# Tuning a minibinder against a thioredoxin

The starting design is a 73-residue minibinder that lays its first helix and the preceding loop against thioredoxin from Oceanispirochaeta.

Target sequence: MTDLKDMQEIQDLMSSDGFHLFYLSRPACGVCTAVKEKVLVLLEDFPHIDSYYVNLDLVPEAAGQFSIFTIPAILLYVNGSEYVREARYLSITDLEHQIRRPYELAFNPS

Starting binder: NNPFKDKDGTFDEKLLKAVLRFRLKKQMKQGVKTIEEFIELNRDIIDELNEEEYQIALKILEEAMAEFRRENQ

The predicted pose of the binder on its target:
């Protein structure tokens, strides 16, 4: 994951081409490290997804911009459109299913 | 089998929009210039749409192509 440190960088990536996954967390969140590691393992199956870590202590504006009220939170943007939003009780299995549908239709057409 | 219907058979327009926008922008970079060309190259997903869904797809493609052409200026 690439660490994002300012809101303009986040906004530029939100509107850019491709699949962009944002992981929103705080260093003080004890379970967020373990969840982040599971997400990184999951993303090994999706090499065309670019992933970003957003530290809400450094970029507090991001919580309001994304309307995020609990952490950890995950957002998937596809060519400027939000497709996935998961927060609070992140299920890696549910996340995988939500990512796989648009990913396979975009990169692996039958 | 319509790939844009969820497990309940409900049409997922959000998924259609995401997939069409992604494929269109990529293929425009590869030289596609018209919606008709796009449709011919993407029959794998377009042919699965009924008439109502197809009209939704056309609106998405028209708006996206206009947007992406402005970005290339």
């Amino acid at each position: 994951m690439t660490d994002l440190k300012d809101m303009q960088e986040i906004q530029d990536l939100m509107s850019s081409d491709g699949f962009h996954l944002f992981y929103l967390s705080r260093p003080a969140c004890g379970v967020c490290t373990a969840v982040k590691e599971k997400v990184l393992v999951l993303l090994e199956d999706f090499p065309h997804i670019d992933s970003y870590y957003v530290n809400l202590d450094l970029v507090p504006e991001a919580a309001g911009q994304f309307s995020i009220f609990t952490i950890p939170a995950i957002l998937l943007y596809v060519n400027g459109s939000e497709y996935v939003r998961e927060a609070r009780y992140l299920s890696i299995t549910d996340l995988e299913h939500q990512i796989r549908r648009p990913y396979e239709l975009a990169f692996n057409p039958s | 089998n319509n790939p844009f219907k969820d497990k309940d058979g409900t049409f997922d327009e959000k998924l259609l929009k995401a997939v069409l926008r992604f494929r269109l922008k990529k293929q425009m970079k590869q030289g596609v210039k018209t919606i008709e060309e796009f449709i011919e190259l993407n029959r794998d997903i377009i042919d699965e749409l009924n008439e109502e869904e197809y009209q939704i797809a056309l609106k998405i493609l028209e708006e996206a192509m206009a947007e992406f052409r402005r970005e290339n200026q």

The binder's loop runs past the target's Arg101 and Leu105. Its first helix covers that same target helix, strand residues Phe19, Val78 and Tyr83, and loop residues Asp17, Gly18 and Asn79. All structures and binding effects described here are computed, not measured.

Each variant is compared with the parent, the best design so far. Substitutions always refer to the binder.

## 1. F22W

The binder's Phe22 nestles among the target's Gly18, Phe19, Asn79, Ala106 and Phe107. What happens with the larger ring of tryptophan?

Result: The variant underperforms in silico and has no reliable modelled pose. The pocket may be too tight for a double ring.

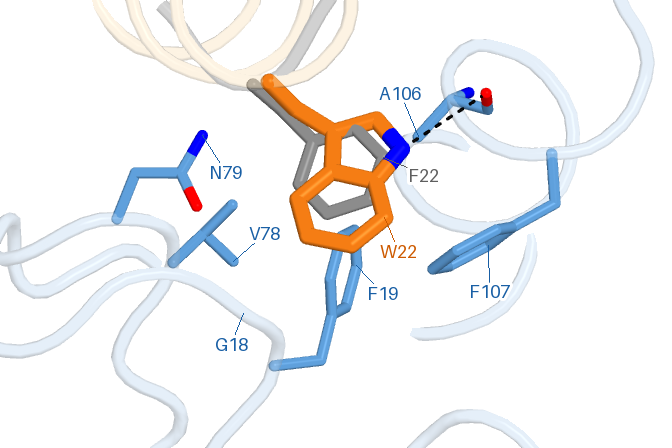
F22W beside target Gly18, Phe19, Ala106 and Phe107, with the old side chain gray, the new one orange and target residues blue. In every panel, a dashed line is a polar contact in that particular model; a bond that most other predictions lack is treated as absent in the text.

## 2. D6E, D12K and L15F

In the binder's loop, Asp6 grazes the target's Arg101 and Asp12 hydrogen-bonds to Tyr83. Helix residue Leu15 rests against target Tyr83, Arg101, Pro102 and Leu105. How do the three substitutions fare together?

Result: They underperform by a wide margin in silico, leaving the binder's placement uncertain. Lysine might repel Arg101, or phenylalanine might crowd its neighbours, but the effects cannot be separated.

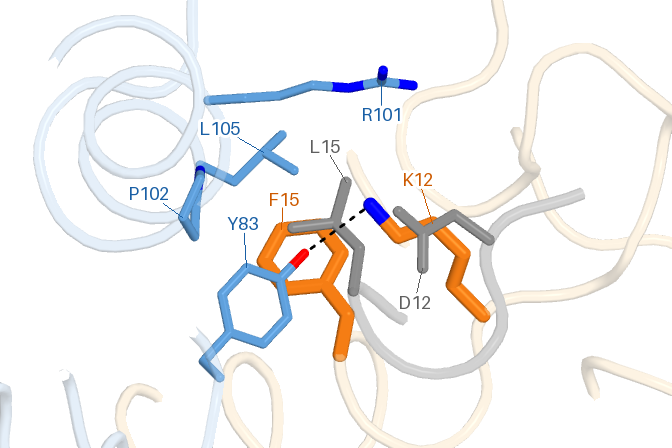
L15F and D12K with target Tyr83, Arg101, Pro102 and Leu105.

## 3. K25I

Lys25, on the first helix, lies against the target's Asp17 and forms a salt bridge with it. What does an uncharged isoleucine do here?

Result: The variant ties with the parent in silico and is not kept. Ile25 still touches Asp17, so the charge pair seems dispensable. Elsewhere, binder Asp6 gains a salt bridge to Arg101, and Asp12 loses its bond to Tyr83.

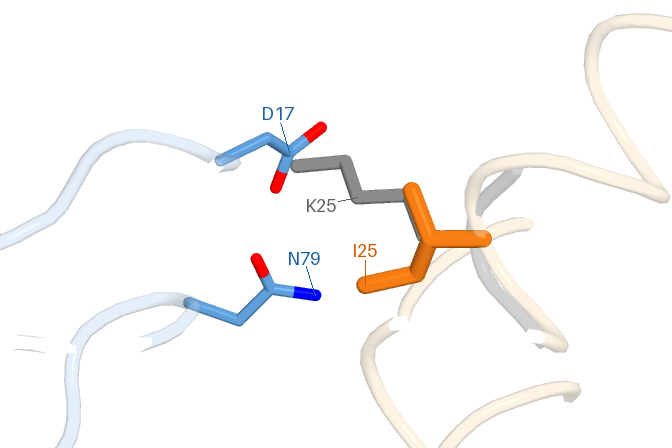
K25I near target Asp17 and Asn79.

## 4. F22S, I35K and D47R

Phe22 fills the pocket by target Phe19 and Phe107, while Ile35 and Asp47, on the second helix, make no lasting target contact. What follows when all three change?

Result: In silico, this combination underperforms, and no dependable pose emerges. Serine would leave the pocket largely empty, though the other substitutions may contribute.

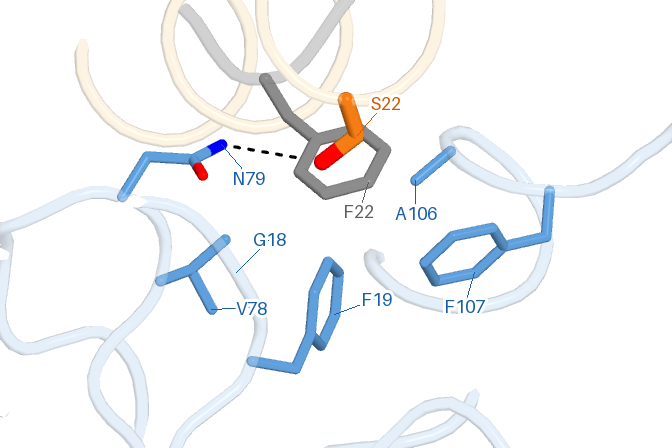
F22S among target Gly18, Phe19, Ala106 and Phe107.

## 5. L15I and A18L

Leu15 touches target Tyr83, Arg101, Pro102 and Leu105, and Ala18, one helical turn along, touches Val78. How does reshaping this hydrophobic pair play out?

Result: The variant greatly outperforms the parent in silico and replaces it. Ile15 keeps the same partners, while Leu18 reaches Tyr83 as well as Val78. Binder Asp6 gains a salt bridge to Arg101, and Asp12 releases Tyr83. Fuller packing at position 18 is a plausible cause, although neither substitution is isolated.

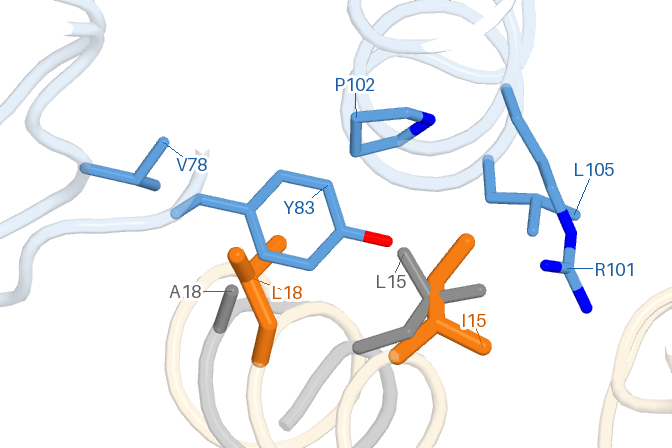
L15I and A18L against target Val78, Tyr83, Arg101, Pro102 and Leu105.

## 6. L18F

Leu18 now sits against the target's Val78 and Tyr83. How does phenylalanine compare?

Result: It underperforms severely in silico, with no trustworthy pose. A rigid ring probably exceeds the space between the binder's helix and the target's strands.

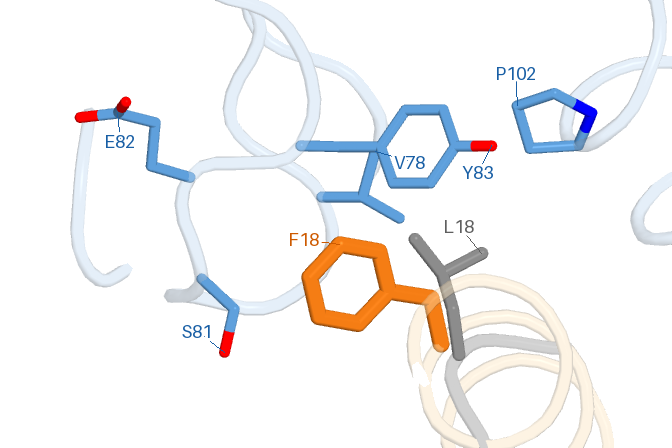
L18F near target Val78, Tyr83 and Pro102.

## 7. D12A

In this parent, loop residue Asp12 forms a salt bridge with the target's Arg101. What if it is trimmed to alanine?

Result: The variant heavily underperforms in silico. Ala12 only brushes Arg101, and binder Ile15 loses touch with Pro102 and Leu105. The aspartate may help seat the start of the helix.

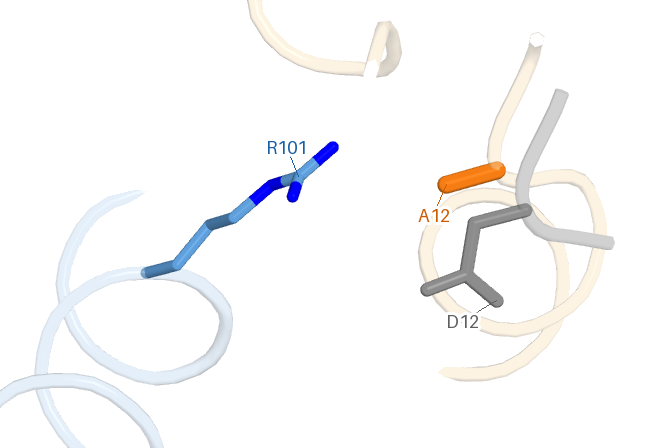
D12A beside target Arg101.

## 8. L18V

Leu18 still contacts target Val78 and Tyr83. What comes of the shorter, branched valine?

Result: Valine outperforms leucine in silico, giving a new parent. Val18 keeps both partners. Binder Lys14 gains a hydrogen bond to the Tyr83 backbone, while Lys5 loses its backbone bond to Arg101. A compact side chain may let the helix settle more comfortably.

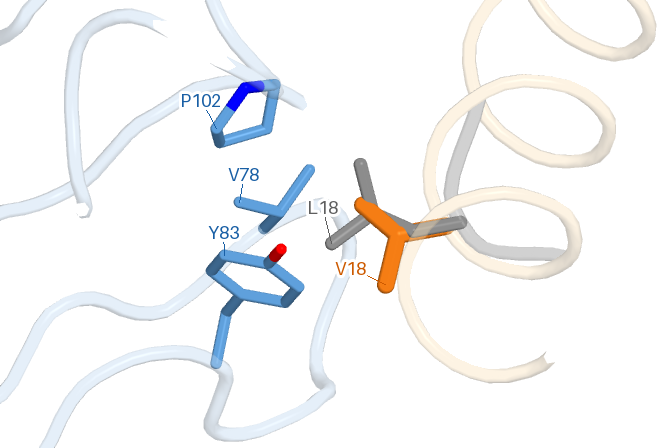
L18V with target Val78, Tyr83 and Pro102.

## 9. D6E

Loop residue Asp6 makes only fleeting contact with the target's Arg101 in this parent. Does the longer reach of glutamate matter?

Result: The two are level in silico, so the parent stays. Glu6 forms a salt bridge with Arg101, but an exposed charge pair may gain little over contact with water.

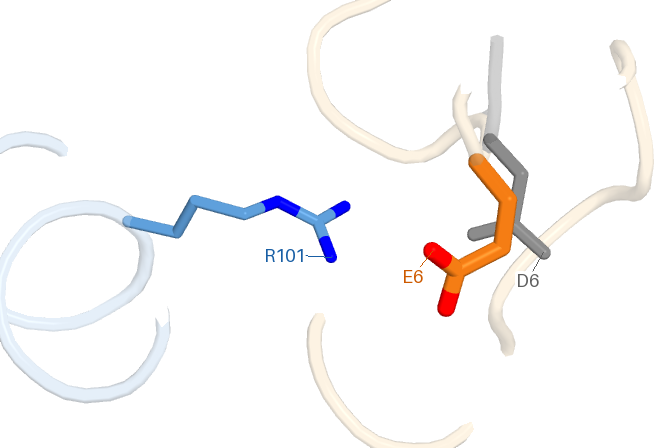
D6E beside target Arg101.

## 10. F22L

Phe22 is surrounded by target Gly18, Phe19, Ala106 and Phe107. How does leucine, hydrophobic but not aromatic, do there?

Result: The variant underperforms drastically in silico and cannot be placed with confidence. With tryptophan and the serine-containing variant also losing ground, the pocket appears to favor phenylalanine's size and flat shape.

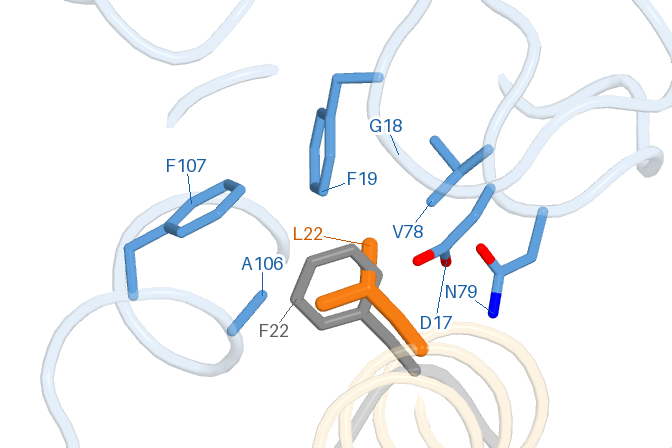
F22L among target Gly18, Phe19, Ala106 and Phe107.

## 11. D44K

Asp44, on the second helix, skims the target's Asn108 and Pro109. What does reversing its charge do?

Result: Performance in silico is essentially unchanged, and the substitution is left behind. Lys44 touches Ser110, the last target residue, where a probably mobile tail offers little grip.

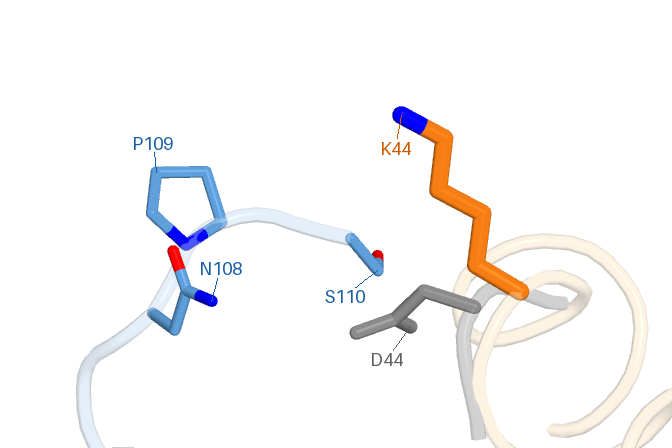
D44K near target Asn108, Pro109 and Ser110.

## 12. K14V

Lys14, early in the first helix, leans on the target's Tyr83 and hydrogen-bonds to its backbone. How does valine fare in its place?

Result: It falls far short, underperforming the parent in silico. Val14 still touches Tyr83, but its side chain cannot supply the hydrogen bond, which likely matters. Binder Lys5 regains its backbone bond to Arg101 without making up the difference.

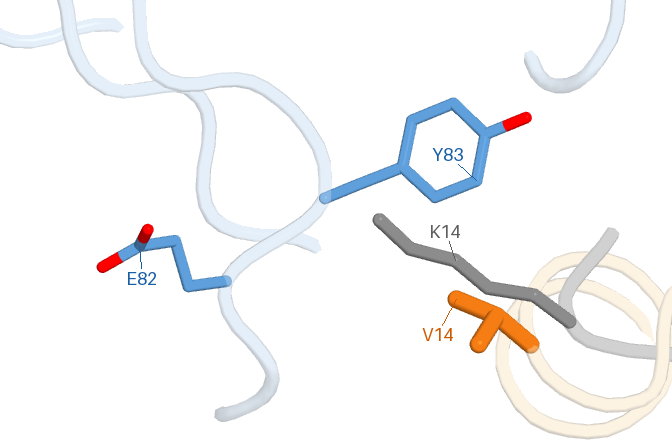
K14V next to target Glu82 and Tyr83.

## 13. K5Y, V19I and R23Y

Loop residue Lys5 hardly meets the target's Arg101. On the helix, Val19 rests on target Leu105, and Arg23 hydrogen-bonds to that residue's backbone. What do these three substitutions bring?

Result: The trio underperforms sharply in silico, and the model finds no convincing arrangement. Losing the arginine's bond or crowding Leu105 could each be responsible.

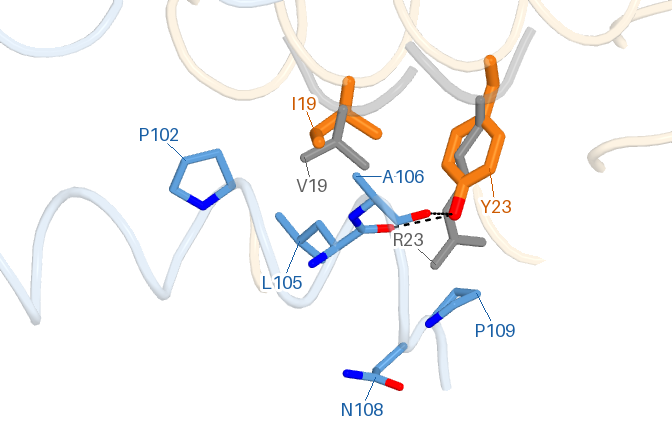
R23Y and V19I near target Pro102, Leu105 and Ala106.

## 14. R23S

Arg23 reaches the backbone of Leu105 near the end of the target's helix. What happens when it alone becomes serine?

Result: This variant also greatly underperforms in silico, with no well-defined pose. Arginine suits the exposed carbonyls at a helix end, and serine is probably too short to reach them. Losing arginine could explain the tyrosine variant too.

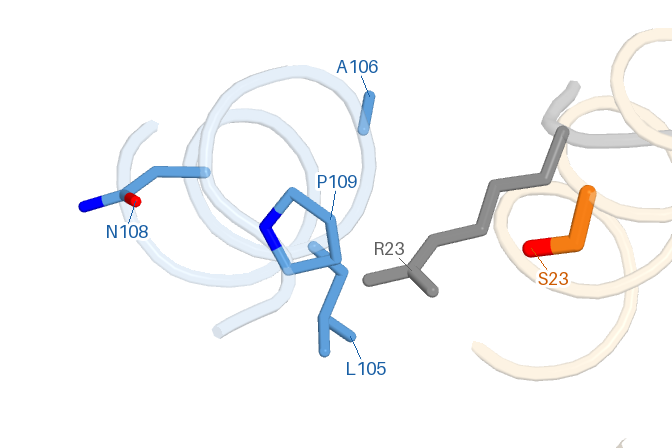
R23S near target Leu105, Ala106 and Asn108.

## 15. K29L

Lys29, late in the first helix, forms a salt bridge with the target's Asp17. What changes with leucine?

Result: The variant roughly matches the parent in silico and is not adopted. Leu29 scarcely touches Asp17. Binder Lys25 remains nearby, so one lysine may be enough at this edge.

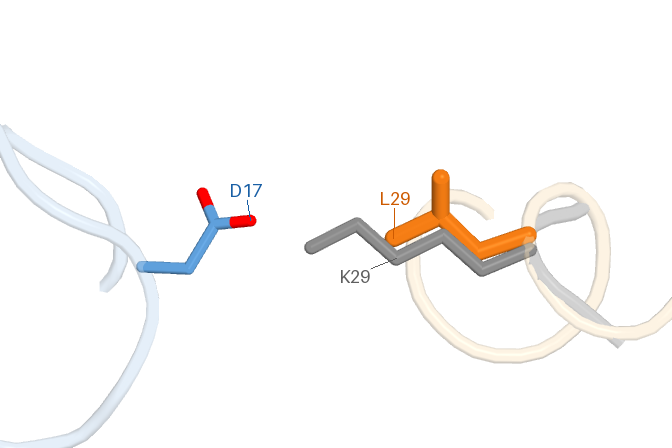
K29L beside target Asp17.

## 16. K5R, I15L and N50D

Lys5 grazes the target's Arg101, Ile15 contacts Tyr83, Arg101, Pro102 and Leu105, and loop residue Asn50 has no steady target partner. How does this set, which restores the original leucine, compare?

Result: It outperforms the parent in silico, and all three substitutions carry forward. Arg5 still only grazes Arg101, Asp50 makes no lasting contact, and Leu15 keeps the same partners except Tyr83. These contacts do not explain the gain.

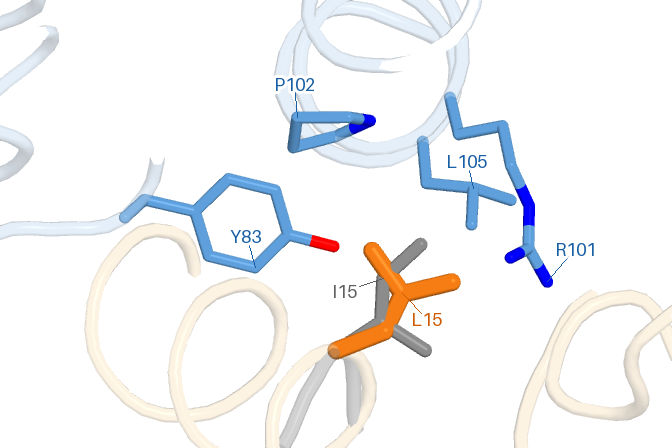
I15L with target Tyr83, Arg101, Pro102 and Leu105.

## 17. P3E, D6Y and K14S

Pro3 touches the target's Leu105 and makes a backbone hydrogen bond to Arg101, with which Asp6 now forms a salt bridge. Lys14 lies on Tyr83 and bonds to its backbone. What is the effect of replacing all three?

Result: The variant underperforms in silico, so the parent stands. Glu3 keeps Leu105 but loses the hydrogen bond, while Tyr6 and Ser14 barely reach Arg101 and Tyr83, respectively. The lost polar contacts probably account for this, though their shares are unknown.

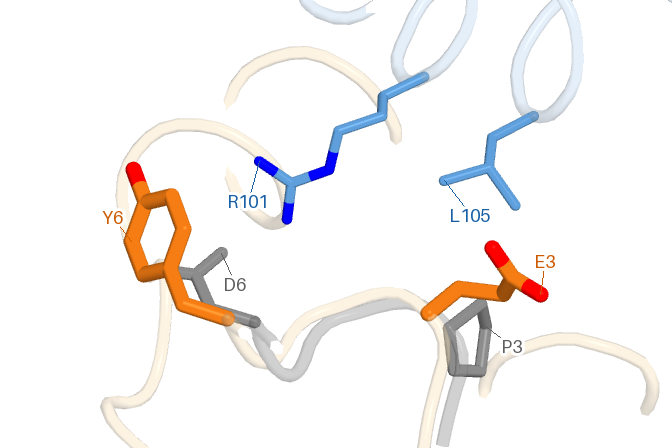
P3E and D6Y near target Arg101 and Leu105.

## The final design

The best design is variant 16, which far outperforms the start in silico and has a confidently predicted interface. It differs from the start by K5R, A18V and N50D.

Final binder: NNPFRDKDGTFDEKLLKVVLRFRLKKQMKQGVKTIEEFIELNRDIIDELDEEEYQIALKILEEAMAEFRRENQ

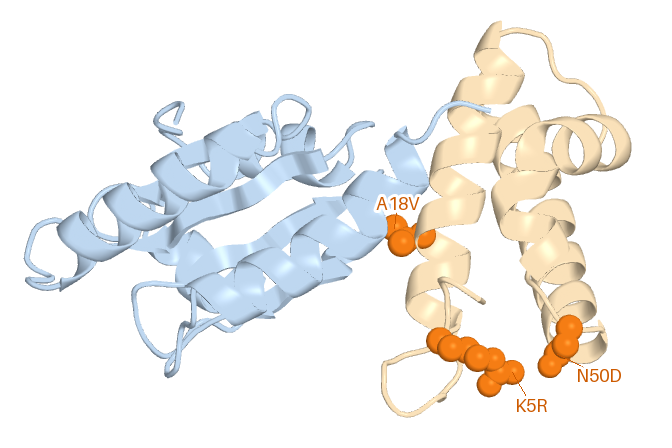
The final complex, with the target pale blue, the binder pale orange and side chains that differ from the start as orange spheres.

## What this target wants

The predictions favor a closely fitted hydrophobic face on the binder's first helix. Position 22 suits phenylalanine, in the pocket by target Phe19 and Phe107. Position 18 does best with valine against Val78 and Tyr83. Leucine or isoleucine serves at 15, while binder Pro3, Phe4 and Val19 cover the target's Leu105.

Around that face, the predictions favor aspartate at 12 for the target's Arg101, and long hydrogen-bond donors that reach the target's backbone: Lys14 for Tyr83 and Arg23 for Leu105. Binder positions 6, 25, 29 and 44 each tolerate the single substitution tried, so adding or removing a peripheral salt bridge need not change predicted binding.

On this computed evidence, avoid a bulky ring at 18, larger or smaller replacements for Phe22, and short side chains that give up the polar contacts at 12, 14 and 23.